# Replacements in a minibinder against a methyltransferase type 11 domain-containing protein

The target was a methyltransferase type 11 domain-containing protein from Microbacterium.

Target sequence: MTSPVPVAVEQASLRRTTRRRHFRDDIRDVRIALADSYMAERTGRFEWRAERYRAALDAMQELGLNHNQTVLDIGAGWTELDAVLRTDGRWRGRYIPVDFGVDGTDLETWTSPRSVDFAVALEIIEHLRDPWRLVDELQRTAPAVIVSVPNPETTDVLGMDDDHKTVIHRAELEDRGFVVSDRTFYGGFYSAGLPDALLAIWCASPTSVTHTPPATPMYRRGMMPADPTLTPRRGDQ

Starting binder: DDDDDDFKLTEEEYEDYMANVKKMTGGKTYSKEKIEKALNALIDYADERGLYDMHDADPKEAAFNILFLLVQMLKAL

The two are predicted to dock like this:
Amino acid sequence: MTSPVPVAVEQASLRRTTRRRHFRDDIRDVRIALADSYMAERTGRFEWRAERYRAALDAMQELGLNHNQTVLDIGAGWTELDAVLRTDGRWRGRYIPVDFGVDGTDLETWTSPRSVDFAVALEIIEHLRDPWRLVDELQRTAPAVIVSVPNPETTDVLGMDDDHKTVIHRAELEDRGFVVSDRTFYGGFYSAGLPDALLAIWCASPTSVTHTPPATPMYRRGMMPADPTLTPRRGDQ
Amino acid sequence: DDDDDDFKLTEEEYEDYMANVKKMTGGKTYSKEKIEKALNALIDYADERGLYDMHDADPKEAAFNILFLLVQMLKAL
């Protein structure tokens, strides 16, 4: 019989055309659907919604994000982080979204099939009954992990969203090696204008803090010996 | 393939998109040509990322997320 290549190419082209047509229709519907409901919702400003993605981009750039690396985005939603990485960050590396809406994934049981360079979970682990199983999995999966959660010091975390199941405290993140900072990711609506989110950053090997001058690099024995258990594992990326 | 043509907006369509962009950005304005370019870039992005059939039970939330992506593309132009 004939080669499957011509049929496969034709079917791929038809699928792409069909998908493009559907999205084009969705874009046109934006104009109509926003007239009533968008303005009824208090969080419509682009800058308030974008801050969590910019904070993640900034953190990854500070940790050396480059085009050969892979970013895993847990609870990716509509892949807004990727859009920010590609445009504001001008980044062209590999992005892997994980979300029930994308692939049917249940984050309570999900495990990573491979190592990556960054694992990011923004405003998602508070939705889990066991957030710490996922955090442990992310720390095994990547040498750098970025997490954000609503801040219980300034917000009623369970009251602000019926889908929130677990309150995440600063000390719990710090006890797991995260460096935590205060941010505003919800426009201050739930917090009387106070910082309403925690941004938590973890590195397997915090190479951060020698204040030594540039030295002969091979001989740092007088400073701090490398701890092999703290050296980040490189992904097979 | 006729559906692969670039977006062209009527003046009324442009005004509707522009009104939503202004509300979302706190007053920034863009020409019709820039809005058209950004919409075409968004379609290309969605094709690259496979965003066509992303489920969302609420069409109005989907519209907000698409508008977010549109504004992100406008900033990049």
């Amino acid at each position: 019989m004939t080669s499957p290549v011509p049929v496969a190419v034709e079917q791929a082209s038809l699928r792409r055309t069909t998908r493009r047509r559907h999205f084009r229709d969705d874009i046109r519907d934006v104009r109509i659907a926003l007239a009533d409901s968008y303005m009824a919702e208090r969080t419509g400003r682009f800058e308030w919604r974008a801050e969590r993605y910019r904070a993640a981009l900034d953190a990854m750039q500070e940790l050396g994000l480059n085009h050969n690396q892979t970013v895993l985005d847990i609870g990716a939603g509509w892949t807004e982080l990727d859009a920010v990485l590609r445009t504001d960050g001008r980044w062209r590396g590999r992005y892997i979204p994980v979300d029930f809406g994308v692939d049917g994934t249940d984050l309570e049981t999900w495990t990573s099939p491979r190592s990556v360079d960054f694992a990011v979970a923004l405003e998602i682990i508070e939705h889990l009954r066991d957030p710490w199983r996922l955090v442990d999995e992310l720390q095994r999966t990547a040498p750098a992990v970025i997490v954000s959660v609503p801040n219980p010091e300034t917000t009623d975390v369970l009251g602000m969203d019926d889908d929130h199941k677990t309150v995440i405290h600063r000390a719990e993140l710090e006890d797991r090696g995260f460096v935590v900072s205060d941010r505003t990711f919800y426009g201050g609506f739930y917090s009387a204008g106070l910082p309403d989110a925690l941004l938590a950053i973890w590195c397997a090997s915090p190479t951060s803090v020698t204040h030594t001058p540039p030295a002969t690099p091979m001989y740092r024995r007088g400073m701090m010996p490398a701890d092999p258990t703290l050296t980040p594992r490189r992904g097979d990326q | 393939d006729d559906d692969d043509d670039d977006f062209k907006l009527t003046e009324e369509e442009y005004e509707d998109y522009m009104a939503n962009v202004k509300k979302m950005t706190g007053g920034k304005t863009y020409s019709k040509e820039k809005i058209e370019k950004a919409l075409n870039a968004l379609i290309d992005y969605a094709d690259e990322r496979g965003l066509y059939d992303m489920h969302d039970a609420d069409p109005k939330e989907a519209a907000f997320n698409i508008l977010f992506l549109l504004v992100q593309m406008l900033k990049a132009l």

All structures and binding outcomes here were predicted by computer rather than measured.

## 1. Tyr52Glu + Asp53Lys + His55Ile

In the binder's third helix, Tyr52 lay against target Arg19, Arg20 and Phe23, while Asp53 and His55 had no lasting partners. The candidate came out ahead in the prediction and became the baseline.

Glu52 kept target Phe23, Lys53 hydrogen-bonded to the target's Val102 backbone, and Ile55 met its Phe23, Asp26 and Trp78. Engaging idle positions probably helped, though no replacement was tested alone.

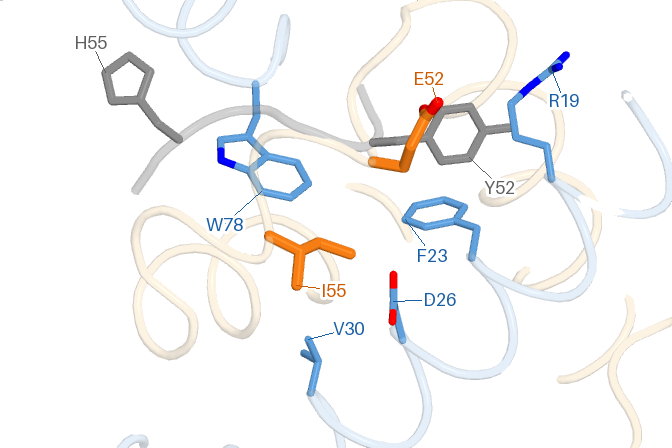
His55Ile and Tyr52Glu near target Phe23, Asp26 and Trp78, with the old binder overlaid on the new pose (old side chains gray, new orange, target blue). Each close-up shows one of several predicted models, with close polar atoms joined by dashes; the text follows the consensus of the predictions, so the two can differ.

## 2. Glu61Asp + Asn65Tyr + Ile66Lys

In the binder's fourth helix, Glu61 paired with target Arg42, Asn65 hydrogen-bonded to target Arg49 and touched Trp78, and Ile66 rested on target Val30 and Trp78. This set fell far behind in the prediction. No reliable pose emerged, possibly because lysine brought charge into a hydrophobic patch.

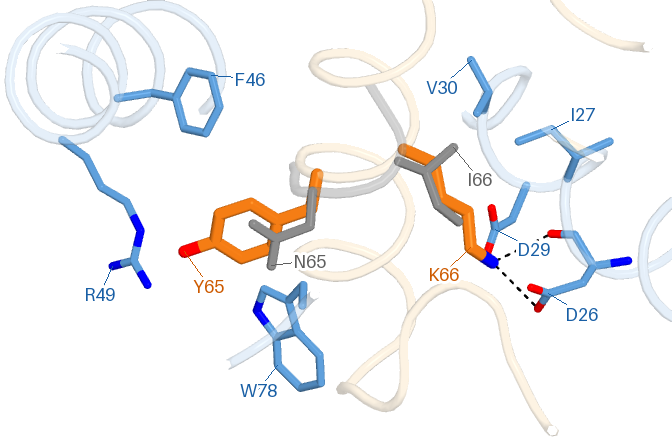
Ile66Lys and Asn65Tyr near target Val30, Arg49 and Trp78.

## 3. Asp16Glu

Asp16, in the binder's first helix, formed a salt bridge with target Arg31. The prediction came out about level, so the baseline stayed. Glutamate kept the bridge, suggesting that either acid could reach.

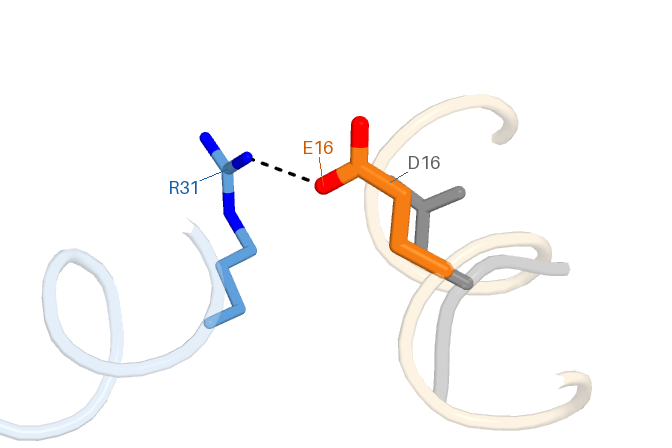
Asp16Glu beside target Arg31.

## 4. Asn20Gln + Glu52Tyr + Phe68Ala

Binder Asn20 grazed target Leu34 and Met39, Glu52 touched target Phe23, and fourth-helix Phe68 nestled among target Phe46, Ala50, Tyr53, Glu80 and Val84. The candidate came out behind and was dropped.

Gln20 leaned on target Leu34 and Tyr52 regained target Arg19, but Ala68 retained only Phe46. Losing the ring was plausibly the main cost.

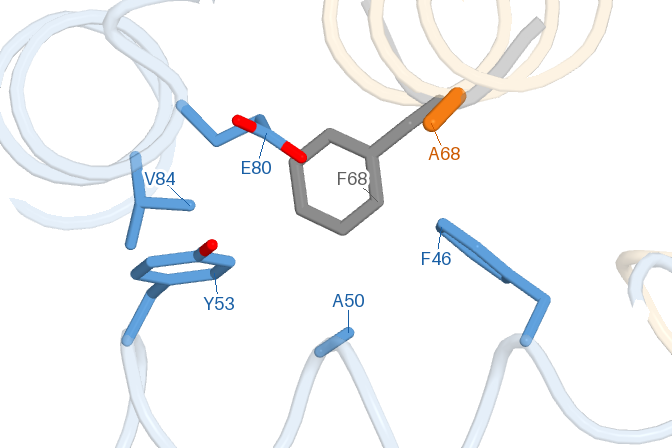
Phe68Ala among target Phe46, Tyr53 and Val84.

## 5. Met54Ile

The binder's third-helix Met54 spanned target Trp78 and Val102. Isoleucine finished far behind the baseline in the prediction. It reached only Trp78, suggesting that a shorter, branched side chain fitted poorly despite being hydrophobic.

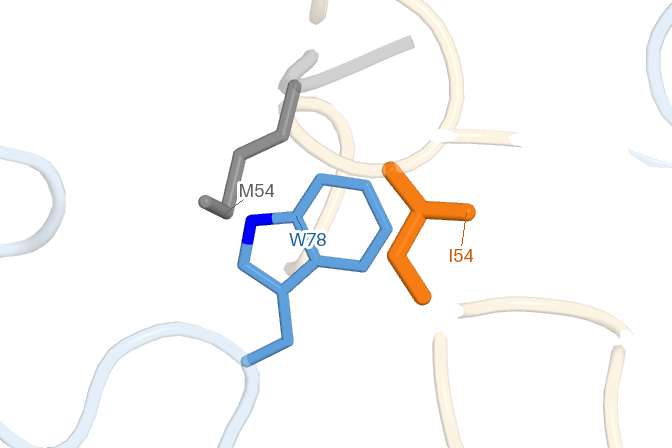
Met54Ile beside target Trp78, with the old binder overlaid on the new pose.

## 6. Asn65Ile

Binder Asn65 hydrogen-bonded to target Arg49 and lay against Trp78. The prediction put this replacement behind. Ile65 touched target Trp78 and Glu80 but lost the hydrogen bond, so these charged surroundings probably preferred a polar tip.

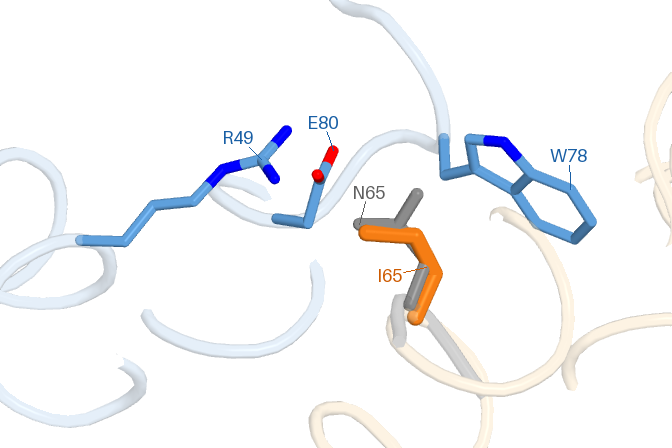
Asn65Ile among target Arg49, Trp78 and Glu80.

## 7. Phe68Met

Binder Phe68, cradled by target Phe46, Ala50, Tyr53, Glu80 and Val84, was now replaced alone. The candidate came out far behind. Methionine kept only Phe46 and Glu80, apparently a poor substitute for a broad, rigid ring. The contacts left unclear why the alanine-containing candidate 4 suffered less.

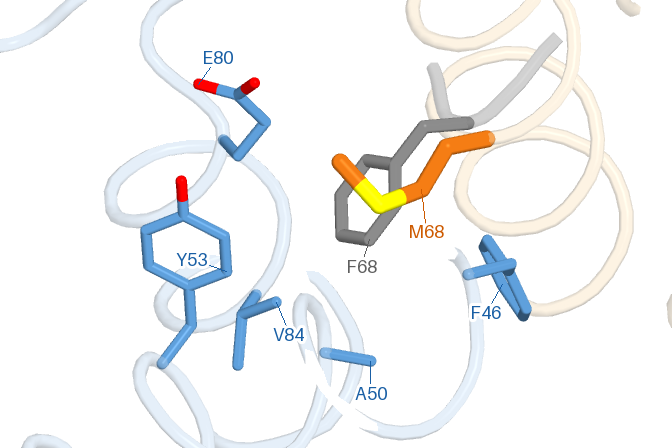
Phe68Met among target Phe46, Tyr53 and Glu80.

## 8. Leu51Tyr

Leu51, in the binder's third helix, rested on target Trp78. Tyrosine trailed the baseline in the prediction. It hydrogen-bonded to target Thr79 and touched Pro97 and Val102, but left Trp78, while binder Glu52 lost target Phe23. The new contacts seemingly did not repay those losses.

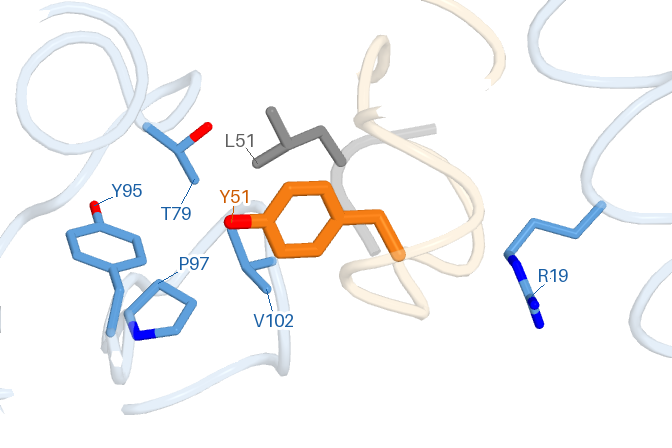
Leu51Tyr near target Thr79, Pro97 and Val102, with the old binder overlaid on the new pose.

## 9. Asp5Leu + Glu13Pro + Lys53Asn

Asp5, in the binder's opening loop, made backbone hydrogen bonds with target Arg20 and Arg24 and a salt bridge with the latter. Glu13 paired with target Arg28 and touched Arg31, while Lys53 bonded to the target's Val102 backbone. Together the replacements came out behind.

Leu5 touched target Arg20 and kept the Arg24 backbone bond, and Pro13 still met target Arg31. Both salt bridges and the Val102 bond vanished, any of which could have mattered. Proline may also have strained the first helix.

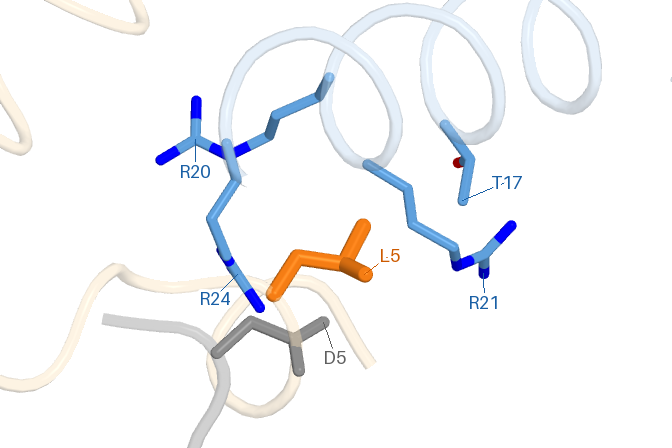
Asp5Leu near target Arg20, Arg21 and Arg24.

## 10. Arg49Leu

The binder's own Arg49, in its second helix, paired with target Asp82 despite sitting near the target's positive Arg86. Leucine landed far behind in the prediction. The complex had no dependable pose, suggesting that the salt bridge mattered more than the nearby repulsion.

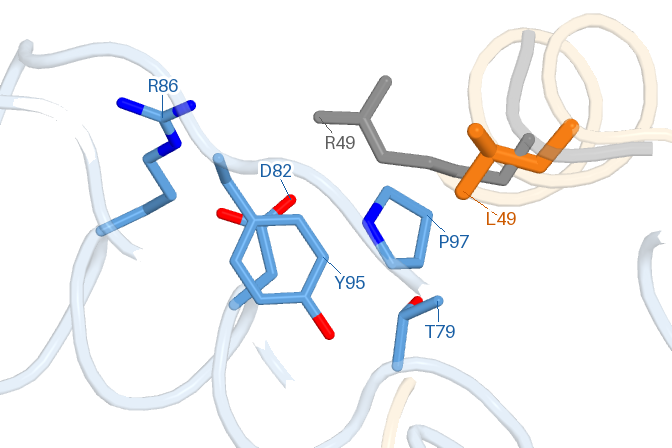
Arg49Leu near target Asp82 and Arg86.

## 11. Gln72Tyr

Gln72, in the binder's fourth helix, touched target Val84 and hydrogen-bonded to Thr87. Tyrosine came out ahead in the prediction and joined the baseline.

Its ring covered target Phe46, Ala83, Val84 and Thr87, and it hydrogen-bonded to Asp88. Tyrosine likely suited this hydrophobic patch with a polar rim because it offered both a flat face and a hydroxyl.

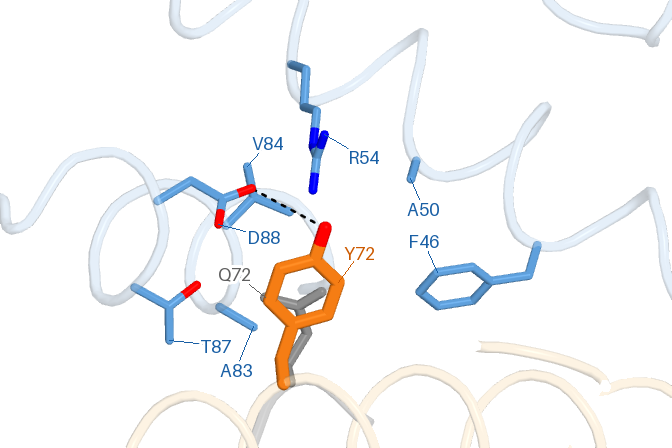
Gln72Tyr among target Phe46, Val84, Thr87 and Asp88.

## 12. Lys53Leu + Lys60Pro + Tyr72Glu

Binder Lys53 bonded to the target's Val102 backbone, Lys60 touched target Tyr38, and Tyr72 covered the patch just described. The prediction placed this candidate far behind, without a trustworthy pose. Trading the ring for an acid near target Asp88 was a plausible cause, although the other replacements could have contributed.

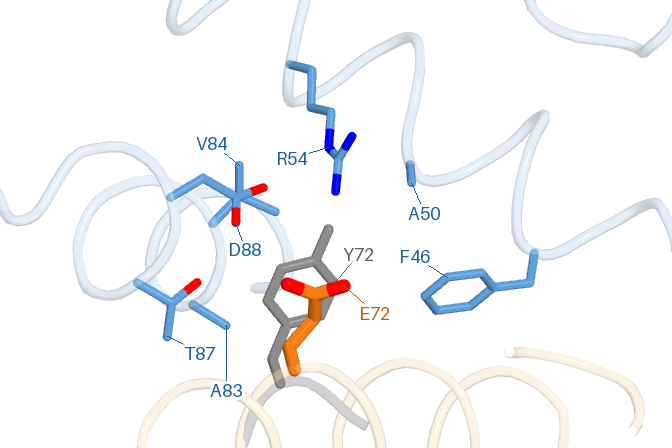
Tyr72Glu near target Phe46 and Asp88, with the variant overlaid on the earlier pose.

## 13. Leu42Asp + Ala63Lys + Lys75Arg

The binder's second-helix Leu42 brushed target Phe23 and Ile27. In its fourth helix, Ala63 met target Leu34 and Lys75 paired with target Asp88. This combination came out far behind.

Arg75 preserved the bridge, Asp42 skimmed target Phe23, and Lys63 pressed against target Val30, Ala33, Leu34 and Met39. Placing charges against these nonpolar surfaces probably hurt.

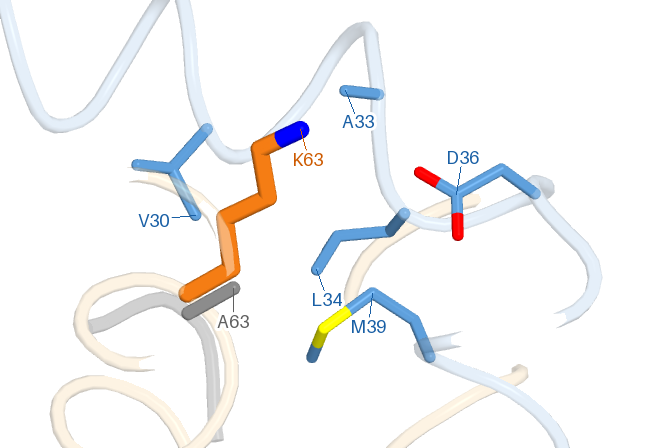
Ala63Lys among target Val30, Ala33, Leu34 and Met39.

## 14. Tyr17Phe + Ala46Val + Met54Glu

Binder Tyr17 hydrogen-bonded to the target's Ile27 backbone and touched Arg31, Ala46 met target Phe23, and Met54 lay along target Gly77, Trp78, Gly101 and Val102. The candidate fell behind in the prediction.

Phe17 packed without the hydrogen bond, Val46 added target Trp78, and Glu54 kept only Trp78. The missing hydroxyl, or an acid near target Asp99, may have been responsible.

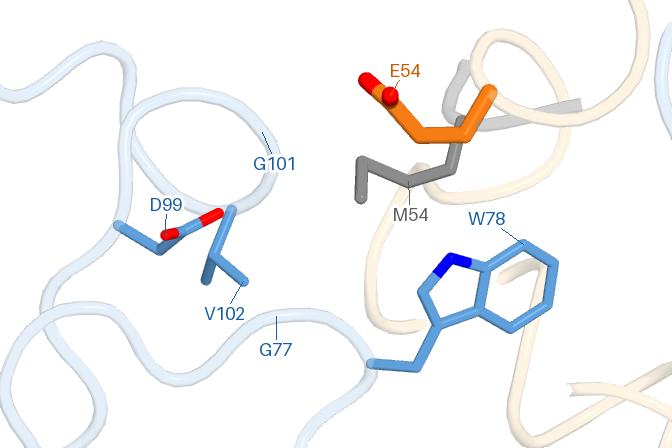
Met54Glu near target Trp78, Asp99 and Val102.

## 15. Asp47Glu

Asp47, in the binder's second helix, formed salt bridges with target Arg16 and Arg19. Glutamate came out ahead and was carried forward. It paired with target Arg20 instead, so its extra length perhaps allowed a better-placed bridge.

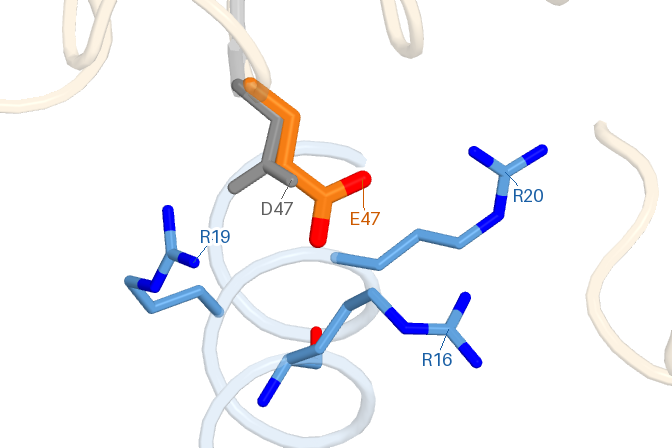
Asp47Glu near target Arg16, Arg19 and Arg20.

## 16. Ile43Ala + Lys53Glu + Phe64Ile

Binder Ile43 touched target Arg20 and Phe23, Lys53 bonded to the target's Val102 backbone, and fourth-helix Phe64 lay among target Met39, Arg45, Phe46 and Arg49. In the prediction, this set ended far behind.

Ala43 met target Arg24 instead, Glu53 traded its bond for a bridge to target Arg19, and Ile64 scarcely reached target Arg49. Lost packing probably outweighed the new bridge.

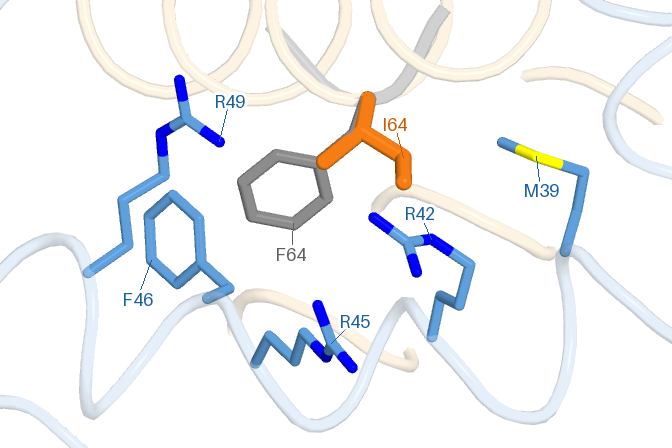
Phe64Ile near target Met39, Phe46 and Arg49.

## 17. Asn20Leu + Met54Lys + Asn65Lys

Binder Asn20 grazed target Leu34, Met54 touched target Gly77, Trp78 and Val102, and Asn65 met target Trp78 and hydrogen-bonded to target Arg49. The candidate came out ahead in the prediction and became the baseline.

Leu20 settled against target Arg31 and Leu34. Both lysines kept target Trp78 and added salt bridges, Lys54 to target Asp99 and Lys65 to target Glu80, despite the target's nearby Arg49. Long nonpolar stems with charged tips seemed to suit these sites, though the replacements' contributions could not be separated.

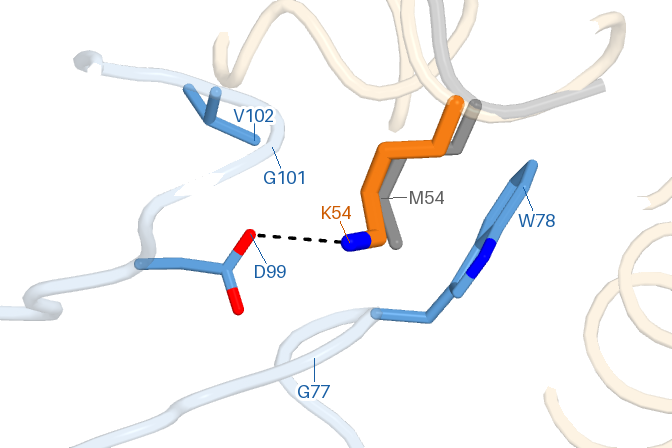
Met54Lys near target Trp78, Asp99 and Val102.

## 18. Phe7Trp + Gly50Val + Phe64Leu

In the binder's loops, Phe7 rested on target Arg24, Ile27 and Arg28, and Gly50 skimmed target Val102. Binder Phe64 touched target Phe46 and Arg49. The candidate came out far behind and was dropped.

Trp7 kept the same partners, Val50 made only glancing contact, and Leu64 shifted to target Met39 and Arg42. As in candidate 16, losing the ring against target Phe46 was a likely but unisolated cause.

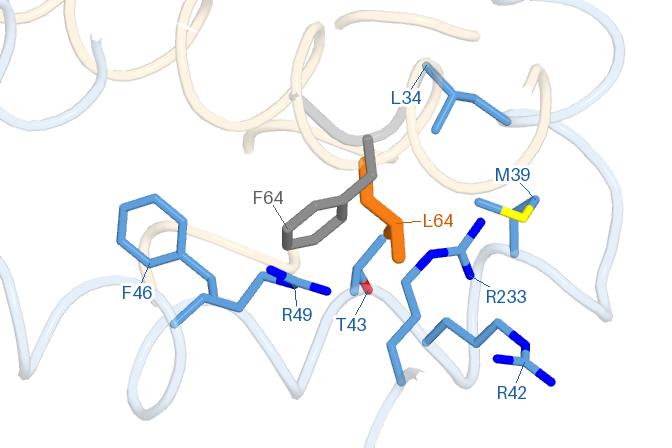
Phe64Leu near target Met39, Arg42, Phe46 and Arg49.

## What the predictions favored

Candidate 17 was the best design, far ahead of the start in predicted binding. It carried Asn20Leu + Asp47Glu + Tyr52Glu + Asp53Lys + Met54Lys + His55Ile + Asn65Lys + Gln72Tyr.

Final binder: DDDDDDFKLTEEEYEDYMALVKKMTGGKTYSKEKIEKALNALIDYAEERGLEKKIDADPKEAAFKILFLLVYMLKAL

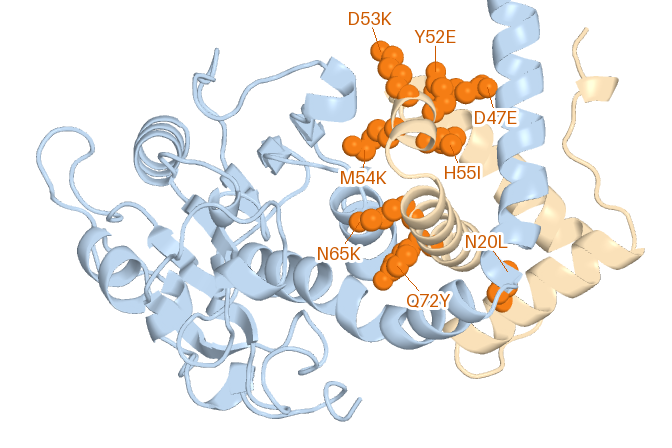
The final complex, with the target pale blue, the binder pale orange and changed side chains as orange spheres.

The predictions favored aromatic rings at binder positions 68, 72 and probably 64, gathered around target Phe46. Nonpolar binder residues Leu20, Ile43, Leu51, Ile55, Ala63 and Ile66 covered the target's Phe23, Ile27, Val30, Leu34 and Trp78.

Around that core they favored matched charges: binder Arg49 facing target Asp82, acids such as Glu47 facing the target's arginine-rich helix, and, on evidence from a combined replacement, Lys54 and Lys65 reaching target Asp99 and Glu80. They disfavored removing the rings, isoleucine at binder position 54 or 65, leucine at 49, tyrosine at 51 and, less certainly, unpaired charges at 42, 63, 66 or 72.